# Point mutations in a minibinder against a type III secretion chaperone

The target is a type III secretion system chaperone from Hydrogenophaga.

Target sequence: MDADIIEDCLQRAAELSTVWAVVREQNEDGDAWIVVLEDESLLDVEHDPESGRLVLRTKLGQITQADTRAVFNDLLVRCASAFELPRIGMGPEHRYELLASWPIDPMQIDGLTALLNRVTTQARAWRDIVARPLNLDGSPLTCAQPLDTLALKA

Starting minibinder sequence: GMAVVYDKEKDTIRAVPEGKVPKEFLENVVEKVVDGRILKYNEKGAVMIAKSTEEARESIKDVVRFARQ

The two are predicted to dock like this:
């Protein structure tokens, strides 16, 4: 898929969402963009030509304290058994990332718009959880709390 | 390093290697300090030079903010 066609898809999808800009990155190894959201967070977008997909990823934060990280990881596992979660992984230096993908289809722009909106909402909610995976009294969060935080009621 | 380039005519923002910035964006520039970093602008657009990927990601936000003011 031509990168200019993909960029057009992103620009059109961004017109219907809370996107400030679509920034094209010039890379030797592939086609990539950075989507800048109105809260100034960044969404990395990469074309995977073998799968014919856009891969979207955005940072959720870092948990450096091992005890706090264990609580958060346990929460992720417990919530995954209770309801469908976005794809969340832990990278180097215990940095968490939210991932999504879109099968590239220029005839389905509203699907990309919906995905951008969902990723934005989910990322904001999970950033809050990564920043504070414990209740104010020091007890671990429960699966009910991510539901409220993820704004699943909207 | 990397450079974040706003092209006013095309209304595009791109992150490119520093040596790939067209000369027209670097001529007759006015400098503006943004959080200890320099944003250079003229009638063609704006450029911020970054020393690292982390600095480039912050500069993207500044250039976007400049372009959308």
């Amino acid at each position: 898929m031509d990168a200019d066609i993909i960029e057009d898809c992103l620009q059109r999808a961004a017109e219907l969402s809370t996107v400030w800009a679509v920034v094209r990155e010039q890379n030797e190894d592939g086609d990539a963009w950075i989507v800048v959201l109105e809260d100034e967070s960044l969404l990395d977008v990469e074309h995977d030509p073998e799968s014919g997909r856009l891969v979207l990823r955005t940072k959720l934060g870092q948990i450096t304290q091992a005890d706090t990280r264990a609580v958060f990881n346990d929460l992720l596992v417990r919530c995954a058994s209770a309801f469908e979660l976005p794809r969340i992984g832990m990278g180097p230096e215990h940095r968490y990332e939210l991932l999504a993908s879109w099968p590239i289809d220029p005839m389905q722009i509203d699907g990309l718009t919906a995905l951008l909106n969902r990723v934005t909402t989910q990322a904001r909610a999970w950033r809050d959880i990564v920043a504070r995976p414990l209740n104010l009294d020091g007890s671990p969060l429960t699966c009910a709390q991510p539901l409220d935080t993820l704004a699943l009621k909207a | 390093g990397m450079a974040v380039v706003y092209d006013k005519e095309k209304d595009t923002i791109r992150a490119v290697p520093e040596g790939k910035v067209p000369k027209e964006f670097l001529e007759n520039v006015v400098e503006k300090v943004v959080d200890g970093r320099i944003l250079k602008y003229n009638e063609k657009g704006a450029v911020m030079i970054a020393k690292s990927t982390e600095e480039a990601r912050e500069s993207i936000k500044d250039v976007v903010r400049f372009a959308r003011q």

All structures and effects on binding described here are computed predictions, and none has been measured.

## Design 1: E54->A

E54->A is predicted to leave binding essentially unchanged. Position 54 lies in the binder's helix, and neither glutamate nor alanine makes a consistent contact with the target there, which probably explains the indifference. The starting design remains the running best.

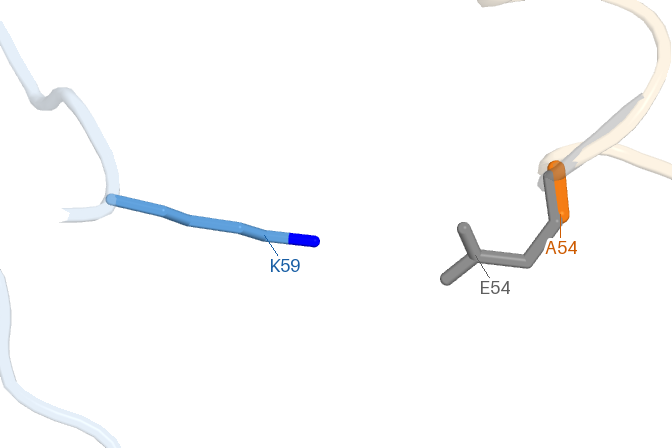
E54->A is shown with target K59, with the old side chain in gray, the new one in orange and target residues in blue. Dashes in these pictures mark polar contacts in a single prediction; the description keeps to bonds found in a majority of the models.

## Design 2: R65->M

R65->M is predicted to improve binding greatly. The arginine, further along the helix, forms a salt bridge with target E40. Methionine gives this up and lies against target W20, and binder R68 now also rests on that tryptophan. The likely inference is that covering the large indole ring is worth more than the ion pair, whose charges water can also satisfy. This design becomes the running best.

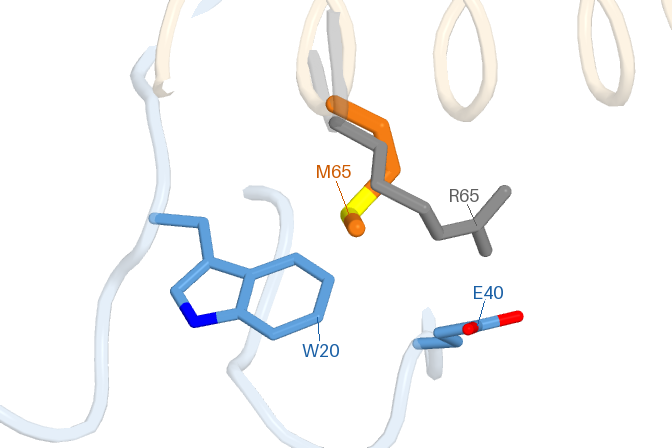
R65->M is shown with target W20 and E40.

## Design 3: I13->M

With I13->M, the design is a far poorer predicted binder than the running best. In the binder's second strand, both residues contact target V23 and hydrogen-bond, backbone to backbone, with target R24, so the contacts do not explain the loss. Possibly the beta-branched isoleucine supports strand pairing better than flexible methionine does. I13 is retained.

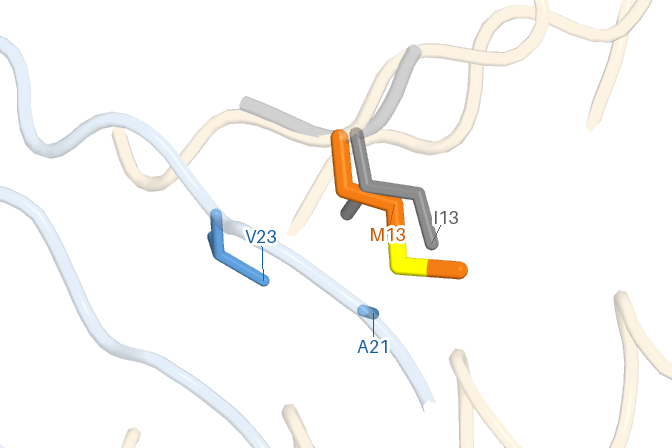
I13->M appears beside target A21 and V23.

## Design 4: K61->I

The predicted effect of K61->I is positive. This helix position sits against target E40 and L42 both before and after the mutation. Lysine makes no salt bridge with E40 despite being close to it, so the site probably rewards nonpolar contact more than charge, and isoleucine is a natural partner for the target leucine. The mutation joins R65->M in the running best.

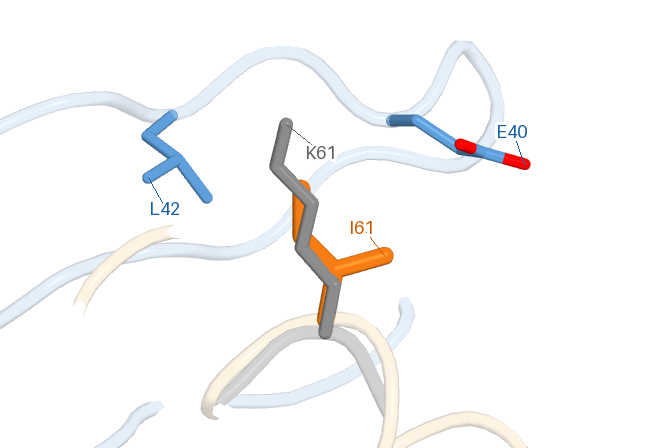
K61->I is drawn with target E40 and L42.

## Design 5: V16->L

V16->L is predicted to be tolerated, with no clear gain. Valine, in the binder's second strand, rests against Q26 in a target loop, whereas leucine only grazes it. That side-chain contact therefore seems to contribute little, and the running best keeps valine.

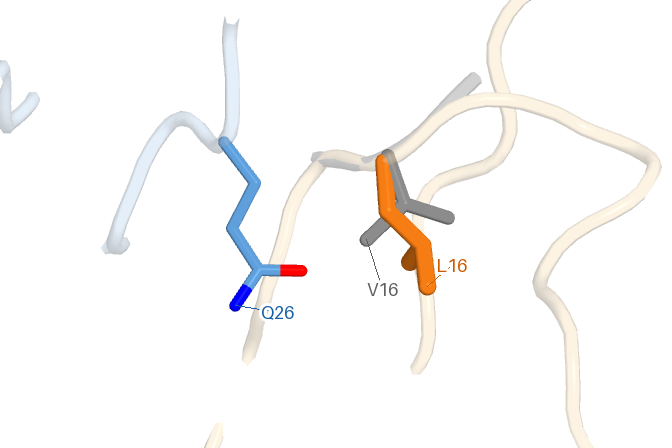
V16->L is shown next to target Q26.

## Design 6: A15->W

A15->W is predicted to impair binding. Alanine, also in the second strand, forms main-chain hydrogen bonds with target R24 and Q26 and touches target E25. Tryptophan preserves these interactions and reaches target I34, but binder I60 loses its contact with target V23. The bulky ring may gain its extra contact at the cost of shifting the helix on the target. The mutation is not carried forward.

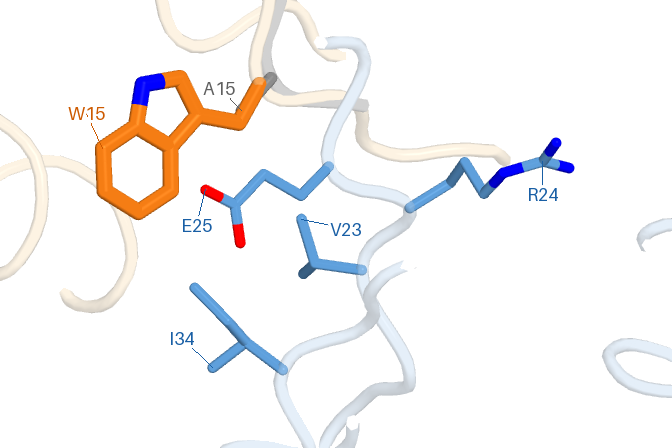
A15->W is drawn among target V23, R24, E25 and I34.

## Design 7: R57->L

R57->L is predicted to be highly damaging. From the helix, arginine lies against target L42 and forms a salt bridge with target D44, although the like charge of target K59 is nearby. The leucine variant cannot be placed reliably on the target, so its contacts are unknown. Losing the pairing with D44 is a plausible cause, since leucine is shorter and uncharged. R57 stays.

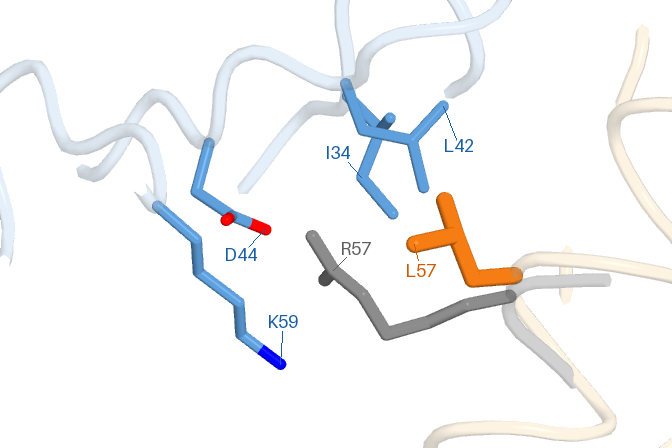
R57->L is overlaid on the earlier design's pose, with target I34, L42, D44 and K59.

## Design 8: V16->T

The predicted effect of V16->T is neutral. Threonine has nearly the shape of valine, with a hydroxyl replacing a methyl group, and it maintains the contact with target Q26. Together with the leucine result, this suggests that the strand position accepts modest changes in size or polarity. The running best is unchanged.

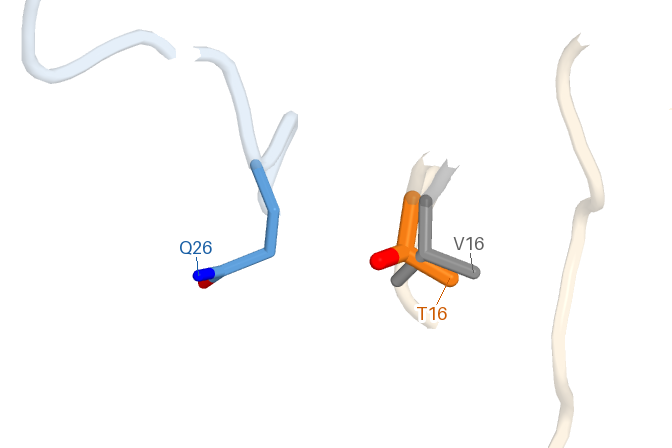
V16->T appears with target Q26.

## Design 9: M65->H

M65->H gives a predicted binder on a par with the running best. Like methionine, histidine lies against target W20. It adds a hydrogen bond to target E40, while binder R68 loses its hydrogen bond to the W20 backbone, and these changes may offset each other. Methionine and histidine share the tryptophan contact that the original arginine lacks, which points to it as the valuable feature here. Methionine is kept.

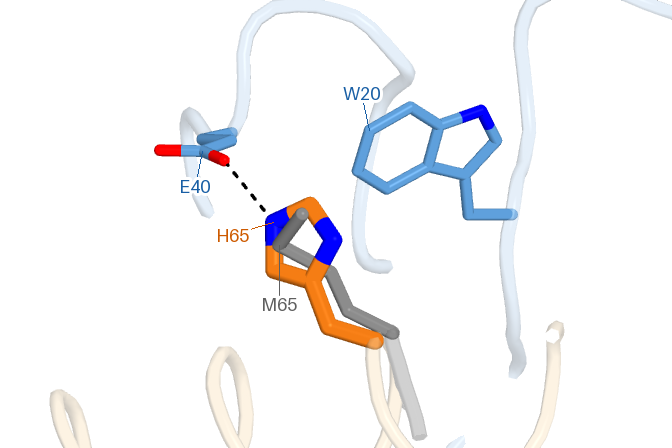
M65->H is drawn with target W20 and E40.

## Design 10: R57->Y

R57->Y yields a poorer predicted binder. Tyrosine retains the contact with target L42 and adds one with target I34, but the salt bridge to target D44 disappears. Neither the added nonpolar contact nor the removal of a positive charge near target K59 appears to compensate. As with leucine, the result suggests that the charge pairing matters, and arginine remains.

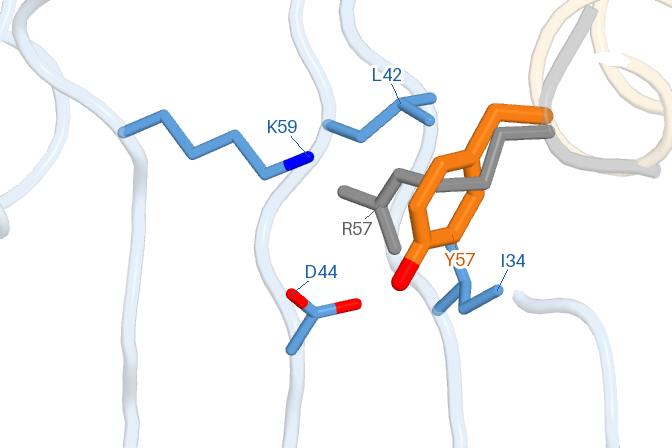
R57->Y is shown among target I34, L42, D44 and K59.

## Design 11: I61->A

For I61->A, the predicted effect is strongly negative. Alanine still touches target E40 but no longer reaches target L42, and the neighboring binder residue I60 loses contact with target V23. A methyl group is probably too small to seat the helix on this hydrophobic part of the target's strands. The running best keeps isoleucine.

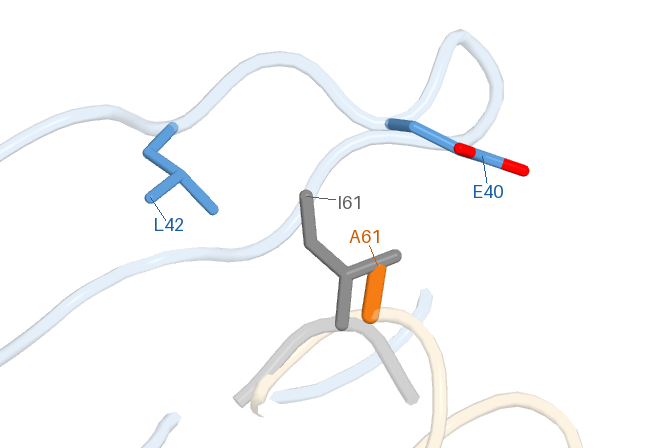
I61->A appears beside target E40 and L42.

## Design 12: R14->I

R14->I is predicted to make little difference to binding. In the running best, this second-strand arginine hydrogen-bonds to target Q26, whereas isoleucine only brushes target V23, R24 and Q26. The hydrogen bond from binder R68 to the backbone of target W20 is also lost. Neither bond seems essential, but the mutation brings no gain and is not adopted.

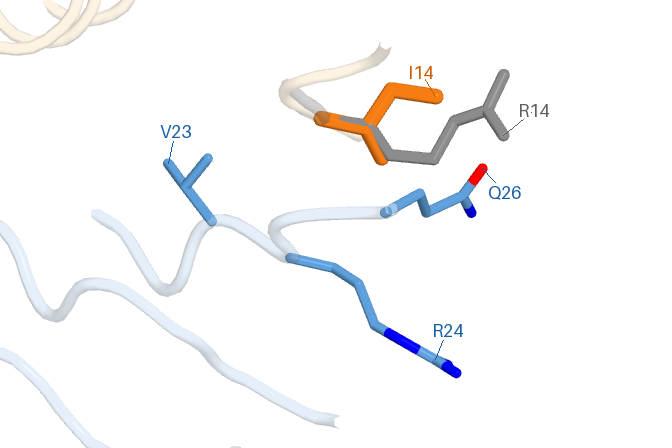
R14->I is drawn with target V23, R24 and Q26.

## Design 13: V29->I

V29->I is predicted to be tolerated without benefit. The position lies in a binder loop where neither residue engages the target in any lasting way, so an extra methylene group presumably has nothing to act on. The running best stands.

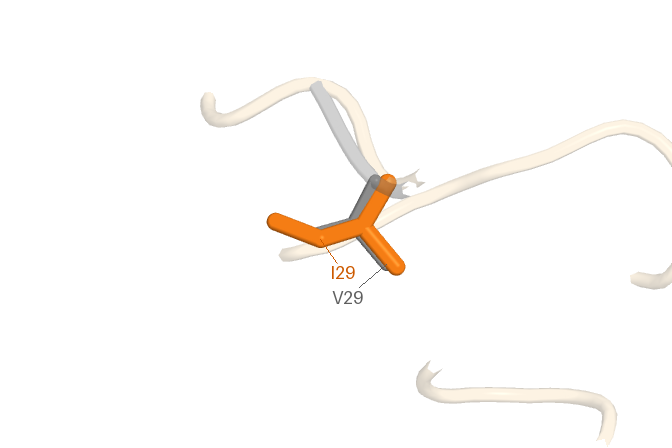
V29->I is shown with no target residue near enough to draw.

## Design 14: A15->P

A15->P is predicted to impair binding severely. The binder adopts a different pose, in which proline touches target W20, and alanine's backbone bonds to target R24 and Q26 and its contact with target E25 are gone. Proline has no amide hydrogen to donate and restricts the backbone, so it likely disrupts the strand pairing that positions the binder. Alanine is retained.

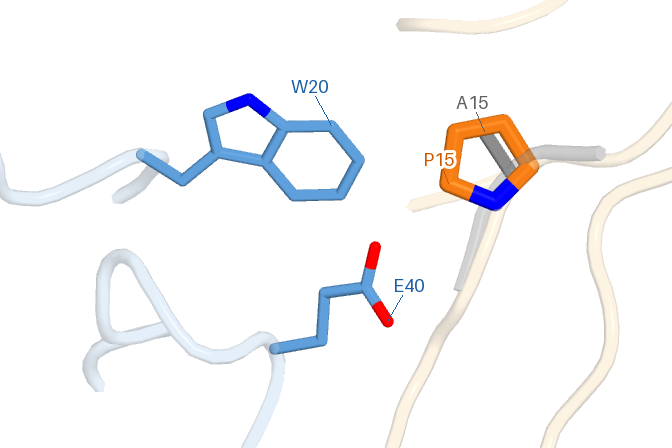
A15->P is shown with target W20 and E40, with the old binder superimposed on the new pose.

## Design 15: I61->F

The I61->F design is a poorer predicted binder than the running best. Phenylalanine keeps the contacts with target E40 and L42 and extends to target V36, while binder R68 loses its hydrogen bond to the backbone of target W20. That loss is tolerated in designs 9 and 12, so it is unlikely to be the whole explanation. The ring may fit less well beneath the helix, which, with the alanine result, suggests a preference for intermediate size. I61 stays.

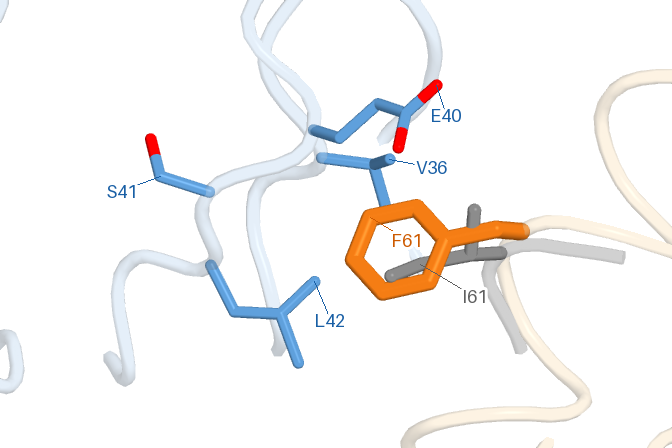
I61->F appears among target V36, E40, S41 and L42.

## Design 16: V64->I

V64->I is predicted to be damaging. Both residues nestle against target W20, A21 and V36, but contacts change elsewhere along the helix. Binder I61 parts from target L42, and binder R68 loses its bond to the W20 backbone. Binder R57 gains a salt bridge with target E25 and is no longer close to target K59. These scattered changes suggest that extra bulk in a snug site displaces the helix. Valine is kept.

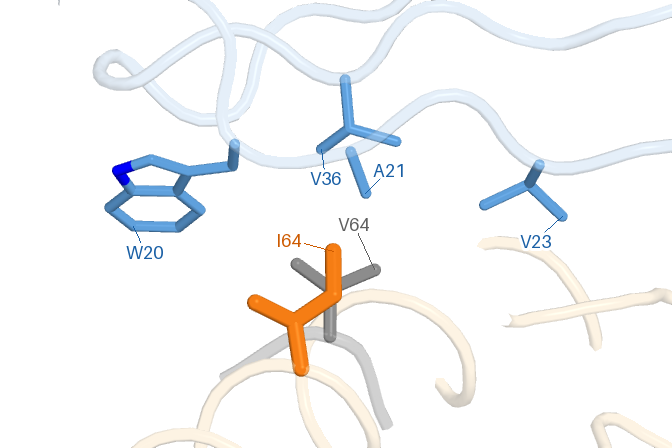
V64->I is drawn with target W20, A21, V23 and V36.

## The best design and what the target favors

The best design overall is design 4, which carries K61->I/R65->M. It is a far better predicted binder than the starting design, and its interface is modelled with confidence.

Final sequence: GMAVVYDKEKDTIRAVPEGKVPKEFLENVVEKVVDGRILKYNEKGAVMIAKSTEEARESIIDVVMFARQ

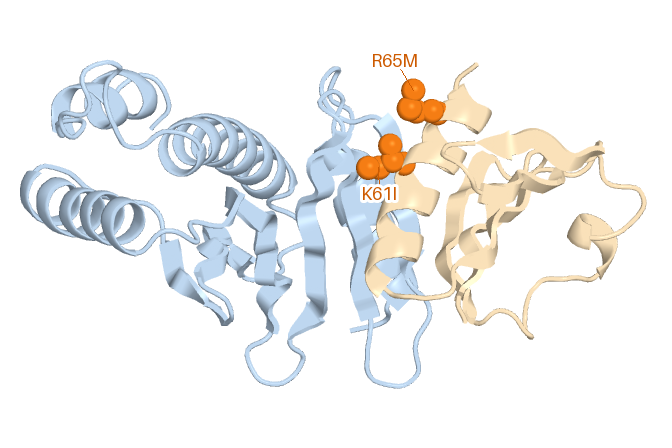
The whole final complex is shown with the target in pale blue, the binder in pale orange and the side chains changed by K61->I/R65->M as orange spheres.

The predictions favor a binder that pairs a strand with the backbone of target R24 and Q26 and lays a helix across the adjacent hydrophobic surface. In the binder strand, they favor isoleucine at 13, against target V23, and a small residue with a free backbone amide at 15. Binder positions 14 and 16 accept the substitutions tried, as do 29 and 54 outside the interface.

In the binder helix, the predictions favor arginine at 57 to pair with target D44, a medium-sized aliphatic residue at 61 against target L42, and compact valine at 64 against target W20, A21 and V36. Methionine or histidine at 65 covers target W20. Binder I60 and R68 also touch the target, but their preferences are untested.

The changes to avoid, by these predictions, are methionine at 13, tryptophan or proline at 15, uncharged replacements at 57, a very small or aromatic side chain at 61, and added bulk at 64. Reaching more target residues is not enough in itself, since the aromatic side chains tried at 15, 57 and 61 all do so and all are predicted to impair binding.